# Fitting a nanobody to an Erwiniaceae histidine kinase

A long, positively charged arginine stands on one helix of our target, beside a patch of leucines. That target is a histidine kinase from Erwiniaceae, possibly just one domain of it, and the binder is a 121-residue nanobody.

Target sequence: MQQIATSESQIMDYFKTAGAHLTKEKETIAEIYAEVLACKSFVNNKDLIRALLERLECESDVVKLDIYRNALEAVLQRTPGDIF

Starting nanobody: QVQLQESGGGLVQAGGSLRLSCAASGTGVRIDIMGWYRQAPGKEREFVAAILRGGDRLYADSVKGRFTISRDNAKNTVYLQMNSLKPEDTAVYYCAVLTESLVTGPLNSYWGQGTQVTVSS

Predicted complex (target, then binder):
């Protein structure tokens, strides 16, 4: 519970301050949340990180790759230190 | 399991440079991310820099242009070159790795013991 709320809140707050130009990164994180919740009862930061790493490994579109890198950077920058 | 050996911290004057090293050792795991976090007294631990398995390098906004992360794949060692150091960079710097078990299992995080970096004015 705490982990899901903290992760989502920190990431959402970052994207609010970063503005609309990071909208695709926010959409990507929301997609990953939905994918994980289809299989688990909660989402933690490591779930987000694993999914973004998998997308980075499988994607060839340079625009999407940039979106995934920006999303991962946001997760790492806003994550409490004990998560990673 | 993964063991981390950090080195390179110390005392330096503002404007100076330091290079941190972190060697990772372990079996049965794949290292997905290697990087650095830091913690100043009375503050929360914060992200500094990371290098991904695929080679991408990520940085906190506060260190972009001044710090450079790099990796020696043969030694599983990550380096943080810190240039143009400022007193606000004073902190304990922690090496961190995120790994994936080659047999089974979830992502696991491992942390070094920390190395002190002190930047005097």
């Amino acid at each position: 519970m705490q982990q899901i709320a903290t992760s989502e809140s920190q990431i959402m707050d970052y994207f609010k301050t970063a503005g609309a130009h990071l909208t695709k990164e926010k959409e990507t994180i929301a997609e990953i949340y939905a994918e994980v919740l289809a299989c688990k009862s909660f989402v933690n930061n490591k779930d987000l990180i694993r999914a973004l790493l998998e997308r980075l490994e499988c994607e060839s579109d340079v625009v999407k790759l940039d979106i995934y890198r920006n999303a991962l950077e946001a997760v790492l920058q806003r994550t409490p230190g004990d998560i990673f | 399991q993964v063991q981390l050996q950090e080195s390179g911290g110390g005392l330096v004057q503002a404007g100076g440079s330091l290079r941190l090293s972190c060697a990772a050792s372990g079996t049965g795991v794949r290292i997905d991310i290697m990087g650095w976090y830091r913690q100043a007294p009375g503050k929360e631990r914060e992200f500094v820099a990371a290098i991904l398995r695929g080679g991408d390098r990520l940085y906190a906004d506060s260190v972009k242009g001044r710090f450079t992360i790099s990796r020696d794949n043969a030694k599983n060692t990550v380096y943080l070159q810190m240039n143009s150091l400022k007193p606000e960079d004073t902190a304990v710097y922690y090496c961190a790795v995120l790994t994936e078990s080659l047999v089974t299992g979830p992502l696991n995080s491992y942390w070094g013991q920390g190395t002190q970096v002190t930047v005097s004015s």

Every structure and outcome here is a computed prediction, with no experimental measurement behind it. Numbering runs sequentially along each chain instead of following an antibody scheme. Mutations are always in the binder, and each trial is compared with the working design, the best one so far.

## Trial 1: p.Leu52Gly

Binder Leu52, in CDR2, rests against target Leu53 and Leu72. What happens to binding if we go with p.Leu52Gly?

Result: Predicted binding gets much weaker. No reliable pose emerges. Glycine has no side chain, so it probably leaves the two leucines uncovered and loosens the loop.

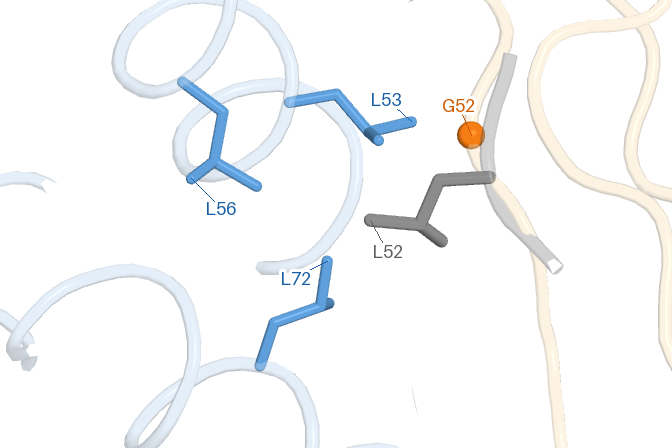
Binder p.Leu52Gly near target Leu53, Leu56 and Leu72, with the old side chain gray, the new one orange and target residues blue. Each close-up shows one of several predicted models, with close polar atoms joined by dashes; the discussion ignores those that don't recur across predictions.

## Trial 2: p.Leu58Ala/p.Ser109Arg

Binder Leu58 (CDR2) touches target Leu72 and Glu73, while Ser109 (CDR3) hydrogen-bonds to target Lys46. Would p.Leu58Ala/p.Ser109Arg strengthen the grip?

Result: No, the predicted grip weakens sharply. The complex cannot be modelled with confidence. Alanine offers less packing surface and arginine could repel Lys46, so either may be responsible.

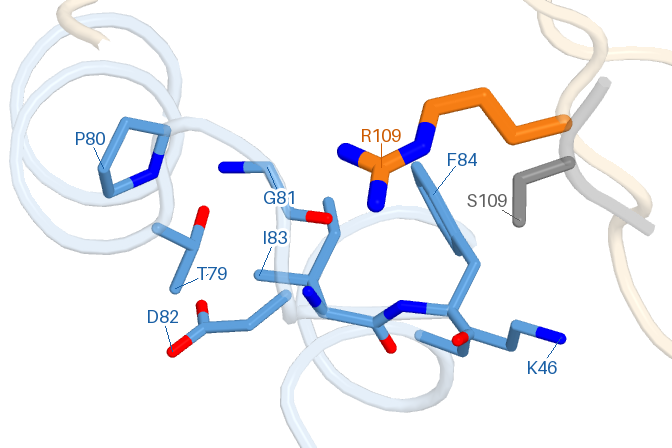
Binder p.Ser109Arg near target Lys46 and the stretch from Thr79 to Phe84.

## Trial 3: p.Leu52Pro/p.Tyr59Asp

Binder Leu52 covers target Leu53 and Leu72, and the backbone of binder Tyr59 hydrogen-bonds to target Glu73. How does p.Leu52Pro/p.Tyr59Asp fare against the working design?

Result: It is predicted to fare worse. Pro52 only grazes Leu53. Asp59 keeps the backbone bond but brings its negative charge close to Glu73. Lost packing and repulsion may both contribute.

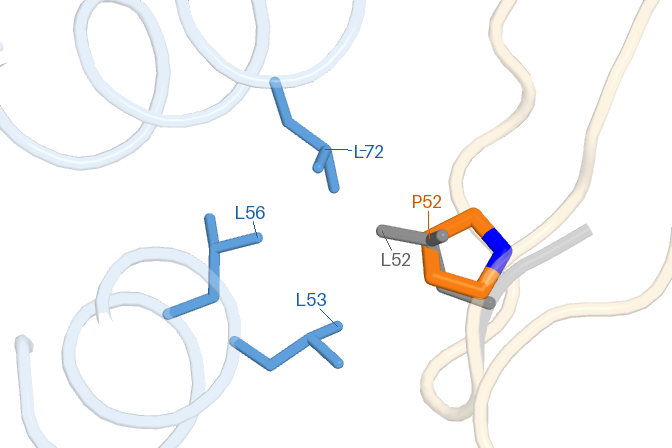
Binder p.Leu52Pro near target Leu53, Leu56 and Leu72.

## Trial 4: p.Leu52Phe/p.Leu107Ala

Binder Leu52 meets target Leu53 and Leu72, while Leu107 (CDR3) lies against target Lys46, Ile49 and Arg50. Is it true that p.Leu52Phe/p.Leu107Ala would leave binding unaffected?

Result: No, predicted binding drops steeply. There is no trustworthy pose to inspect. The ring may crowd position 52, alanine may leave a gap at 107, or both.

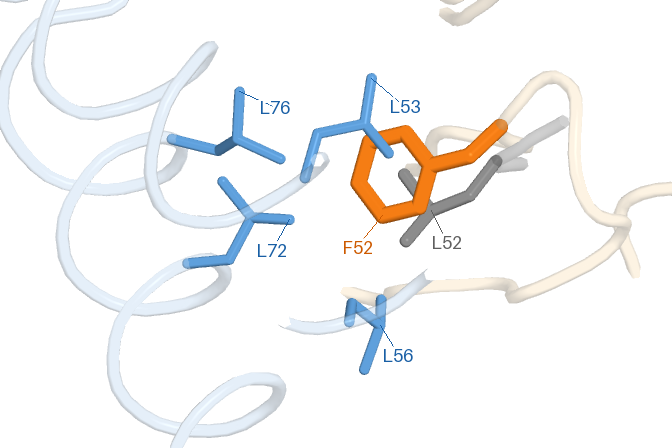
Binder p.Leu52Phe near target Leu53, Leu56, Leu72 and Leu76.

## Trial 5: p.Asp56Glu

Binder Asp56, in CDR2, lies against target Arg69, the arginine beside the leucines, and forms a salt bridge with it. Suppose we introduce p.Asp56Glu. What happens?

Result: Binding is expected to weaken. Glu56 loses the bridge and merely brushes target Leu56 and Arg69, although binder Gly105 gains a backbone hydrogen bond to target Arg50. The charge is unchanged, so the extra carbon probably spoils the fit.

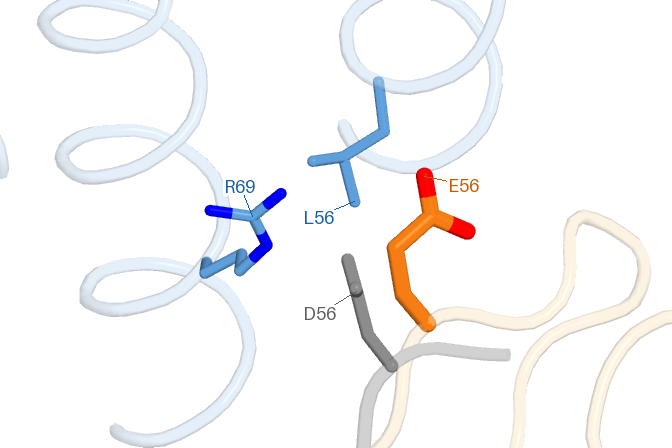
Binder p.Asp56Glu near target Leu56 and Arg69.

## Trial 6: p.Leu58Phe/p.Leu107Tyr

Binder Leu58 contacts target Leu72 and Glu73, and binder Leu107 contacts target Lys46, Ile49 and Arg50. Does p.Leu58Phe/p.Leu107Tyr make the association less stable?

Result: Yes, it is predicted to be less stable. Phe58 extends its reach to target Arg69 and Leu76. Tyr107 leaves Ile49, touching target Arg50 and Leu53 and making a backbone hydrogen bond to Lys46. Binder Tyr59 switches its backbone bond from Glu73 to target Gln77. Uncovering Ile49 may be costly, but the mutations' effects cannot be separated.

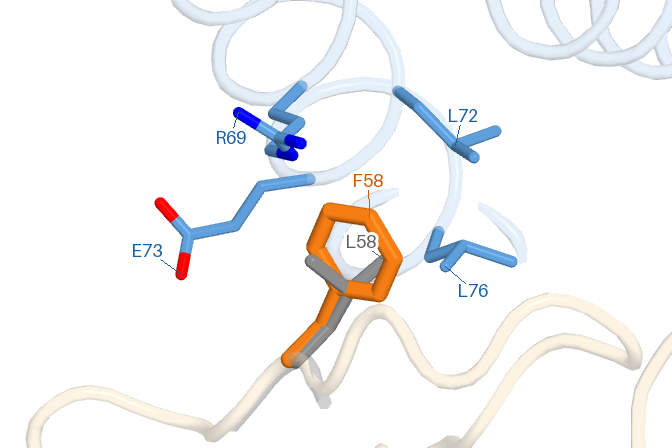
Binder p.Leu58Phe near target Arg69, Leu72, Glu73 and Leu76.

## Trial 7: p.Ile33Thr

Binder Ile33, in CDR1, nestles against target Leu53 and Phe84. What does p.Ile33Thr do to binding?

Result: Predicted binding gets weaker. Thr33 hardly reaches either partner. Threonine is branched like isoleucine, but smaller and polar, which likely suits these oily neighbours poorly.

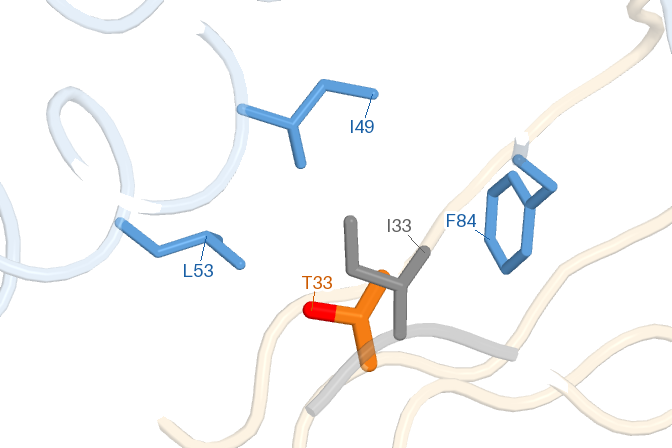
Binder p.Ile33Thr near target Ile49, Leu53 and Phe84.

## Trial 8: p.Asp56Val/p.Ala96Pro

Binder Asp56 pairs with target Arg69, and Ala96 (CDR3) touches target Phe84. Would p.Asp56Val/p.Ala96Pro tighten the binder's hold?

Result: No, predicted binding stays roughly where it was. Val56 touches Arg69 without a salt bridge, and Pro96 keeps the Phe84 contact. Binder Leu58 now reaches Arg69, while binder Glu100 and Gly105 form a salt bridge and a backbone hydrogen bond, respectively, with target Arg50. These gains may offset the lost bridge.

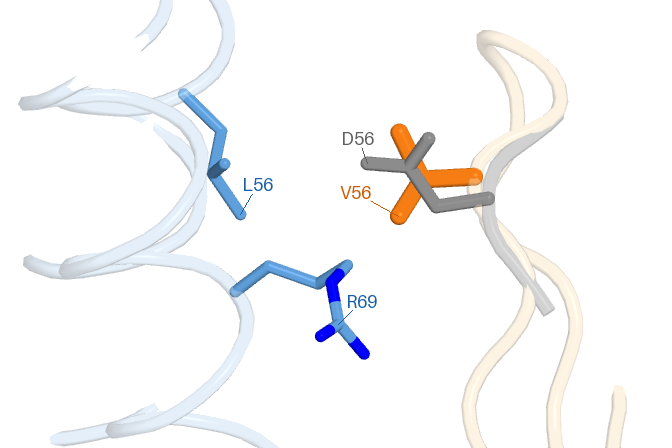
Binder p.Asp56Val near target Leu56 and Arg69.

## Trial 9: p.Leu58Arg

Binder Leu58 sits against target Leu72 and Glu73. How does the p.Leu58Arg variant compare with the working design?

Result: It fares far worse in the prediction. No convincing pose appears. Although arginine could in principle pair with Glu73, it would also put a charge beside Leu72 and near target Arg69. This spot seems to need nonpolar packing.

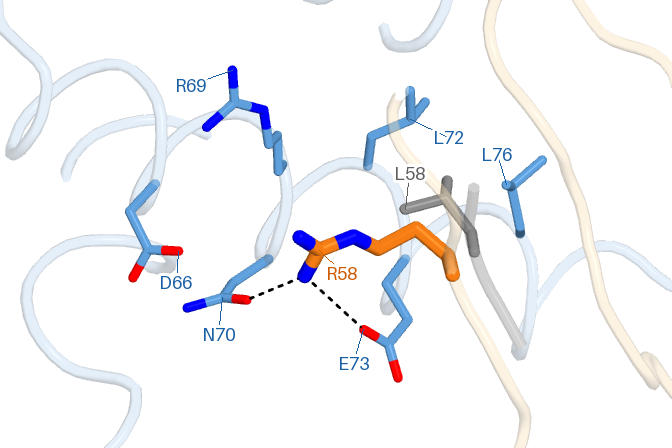
Binder p.Leu58Arg near target Asp66, Arg69, Leu72, Glu73 and Leu76.

## Trial 10: p.Leu98Trp

Binder Leu98, in CDR3, contacts target Ile49 and Phe84. Is it true that p.Leu98Trp would leave binding unchanged?

Result: No, predicted binding rises, and this becomes the working design. Trp98 keeps Ile49 and trades Phe84 for target Leu76. Binder Glu100 gains a salt bridge and Gly105 a backbone hydrogen bond to target Arg50, while binder Tyr59 and Lys64 lose their links to target Glu73. The broad ring plausibly fills the space between Ile49 and Leu76 better.

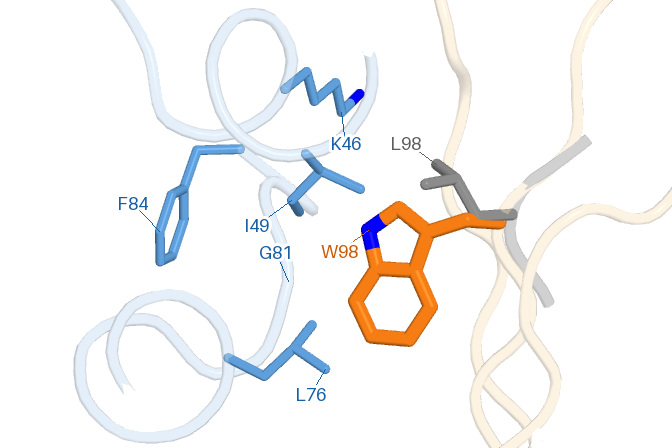
Binder p.Leu98Trp near target Lys46, Ile49, Leu76 and Phe84.

## Trial 11: p.Asp56Arg/p.Leu107Phe

Binder Asp56 bridges to target Arg69, and binder Leu107 now touches target Lys46 and Ile49. Suppose p.Asp56Arg/p.Leu107Phe is introduced. How does binding respond?

Result: It is expected to weaken. The nanobody adopts a different pose, with Arg56 forming salt bridges to target Glu31 and Glu35, close to the like charge of target Arg55. Phe107 lands on target Ala30 and Tyr33. Repulsion from Arg69 may disfavor the original pose, though the new ring could also contribute.

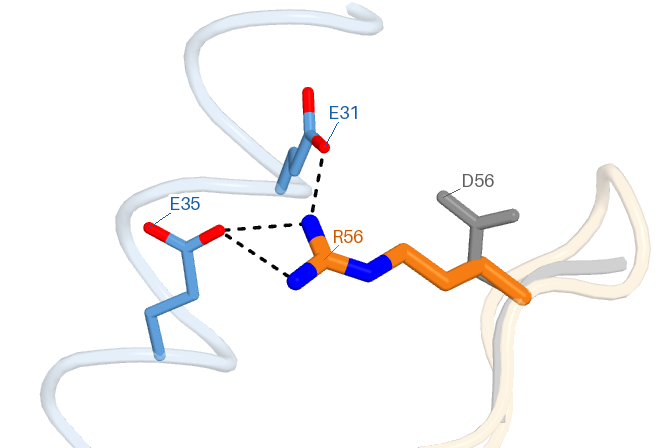
Binder p.Asp56Arg near target Glu31 and Glu35, with the old binder laid onto the new pose.

## Trial 12: p.Asp32Lys/p.Asp56Pro

Binder Asp32 (CDR1) touches target Leu53, and binder Asp56 pairs with target Arg69. Does p.Asp32Lys/p.Asp56Pro destabilize the complex?

Result: Yes, the modelled association is less stable. Lys32 keeps Leu53 and gains a salt bridge to target Glu57, but binder Arg53 loses its own bridge to that glutamate. Pro56 scarcely meets Arg69. One bridge apparently just replaces another, leaving the loss at Arg69 uncompensated.

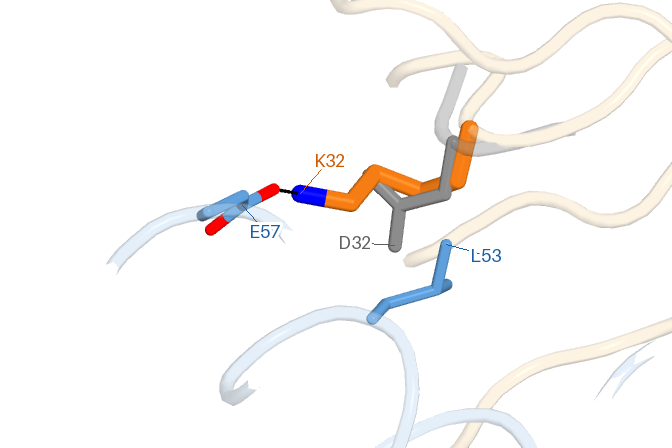
Binder p.Asp32Lys near target Leu53 and Glu57.

## Trial 13: p.Asp56Tyr/p.Leu58Phe

Binder Asp56 holds target Arg69 through a salt bridge, and binder Leu58 now contacts target Arg69, Leu72 and Glu73. What happens to binding with p.Asp56Tyr/p.Leu58Phe?

Result: Predicted binding improves, and both mutations join the working design. Tyr56 lies against Arg69, and Phe58 adds target Leu76 to the leucine's contacts. Binder Arg30 gains a salt bridge to target Glu57, though binder Asp32 also comes near that like charge. Binder Arg45 reaches target Phe84, and the bridge from binder Glu100 to target Arg50 disappears.

Aromatic rings often pack well against arginine, which may compensate for giving up Asp56. Neither mutation can take sole credit, but Phe58's success in this pairing casts suspicion on Tyr107 in trial 6.

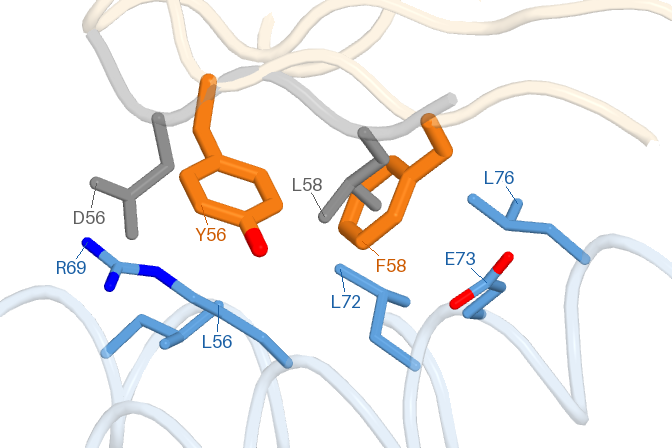
Binder p.Asp56Tyr/p.Leu58Phe near target Leu56, Arg69, Leu72, Glu73 and Leu76.

## Trial 14: p.Ile33Gly/p.Tyr56Arg

Binder Ile33 touches target Leu53, and binder Tyr56 touches target Arg69. Would p.Ile33Gly/p.Tyr56Arg strengthen the grip?

Result: No, the predicted grip is far weaker. No dependable pose is found. Glycine removes a hydrophobic side chain and arginine would face another arginine, so both are plausible causes.

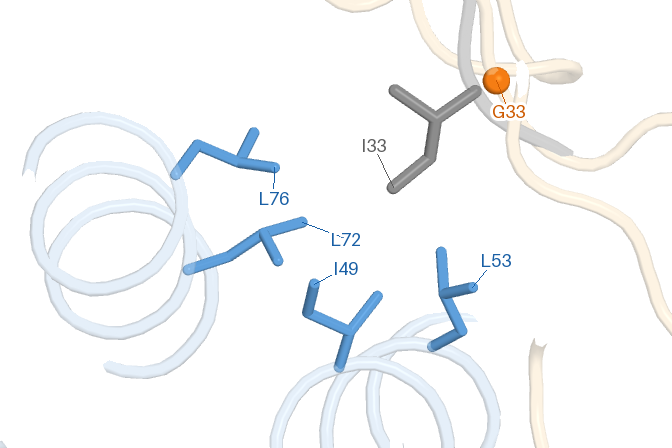
Binder p.Ile33Gly near target Ile49, Leu53, Leu72 and Leu76, with the variant laid onto the earlier design's pose.

## Trial 15: p.Leu52Phe/p.Phe58Tyr

Binder Leu52 now contacts target Leu72, while binder Phe58 spans target Arg69, Leu72, Glu73 and Leu76. How does p.Leu52Phe/p.Phe58Tyr fare?

Result: It is predicted to fare much worse. The binder's placement is too uncertain to read contacts. Both variants carrying Phe52 lose a reliable pose, suggesting crowding, but each has a second mutation, and the hydroxyl of Tyr58 could also fit badly.

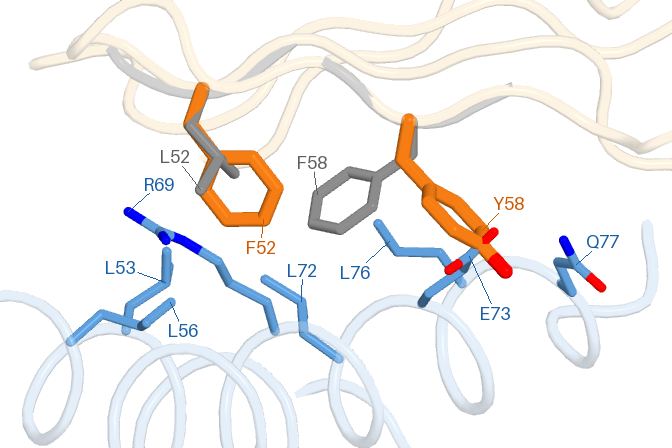
Binder p.Leu52Phe/p.Phe58Tyr near target Leu53, Arg69, Leu72, Glu73 and Leu76, with the variant laid onto the earlier design's pose.

## Trial 16: p.Tyr56Phe/p.Ser109Asp

Binder Tyr56 rests on target Arg69, and binder Ser109 now only skims target Lys46. Is it true that p.Tyr56Phe/p.Ser109Asp would leave binding as it is?

Result: No, predicted binding rises, and both mutations are carried forward. Phe56 keeps the Arg69 contact without the hydroxyl. Asp109 sits against Lys46 and forms a salt bridge. That charge pair is a plausible source of the gain, although neither mutation is tested alone.

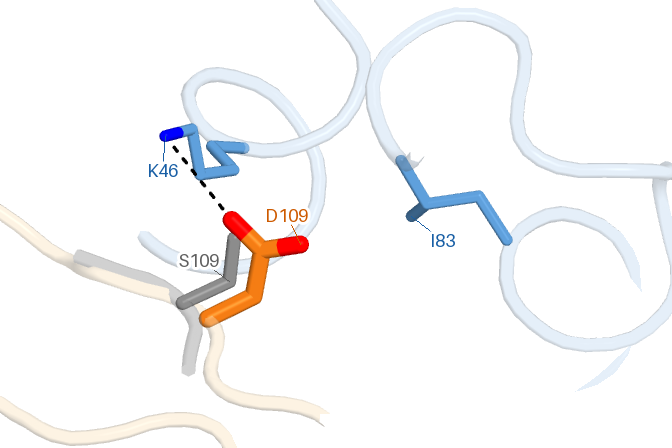
Binder p.Ser109Asp near target Lys46 and Ile83.

## Trial 17: p.Gly28Ile/p.Ala96Gln

Neither binder Gly28 (CDR1) nor Ala96 makes a consistent target contact in the working design. Suppose we introduce p.Gly28Ile/p.Ala96Gln. What follows for binding?

Result: It is expected to weaken. Neither new residue engages the target steadily. Binder Trp98 loses target Leu76, and target Lys46 exchanges binder Leu107 for contacts with Trp98 and Asn108. Binder Asp32 moves away from target Glu57. The loops may be shifting, but the contacts give no clear explanation.

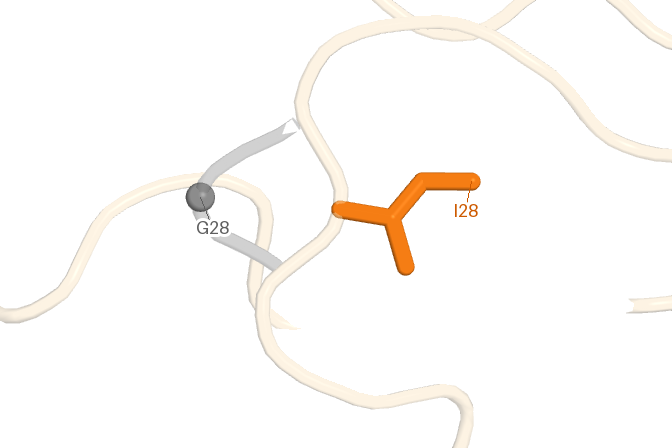
Binder p.Gly28Ile, with the old binder laid onto the new pose and no target residue close enough to draw.

## What this target wants from a binder

The best design comes from trial 16 and carries p.Asp56Phe/p.Leu58Phe/p.Leu98Trp/p.Ser109Asp relative to the start. It is predicted to bind far better than the starting nanobody, with a confidently modelled interface.

Final nanobody: QVQLQESGGGLVQAGGSLRLSCAASGTGVRIDIMGWYRQAPGKEREFVAAILRGGFRFYADSVKGRFTISRDNAKNTVYLQMNSLKPEDTAVYYCAVWTESLVTGPLNDYWGQGTQVTVSS

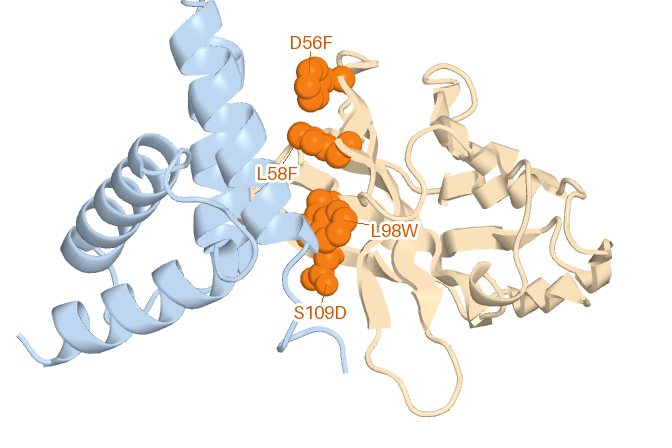
The whole final complex, with the target pale blue, the binder pale orange and side chains that differ from the start as orange spheres.

The predictions favor close hydrophobic coverage of target Ile49, Leu53, Leu72 and Leu76. Binder Ile33, Leu52 and Leu107 supply medium-sized aliphatic side chains, while Phe58 and Trp98 provide rings that reach Leu76. The binder's framework helps too, with Phe47 against Leu76 and Tyr37 hydrogen-bonded to its backbone.

Around that patch, they favor an aromatic ring at binder position 56 against target Arg69 and an acid at 109 facing target Lys46, though both preferences come from paired mutations. Binder Arg30 adds a salt bridge to target Glu57.

They disfavor shrinking binder positions 33 or 52, lengthening Asp56 to glutamate, and putting arginine at 58. Paired trials also warn against a ring at 52, replacing Leu107, and placing like charges opposite target Lys46, Arg69 or Glu73.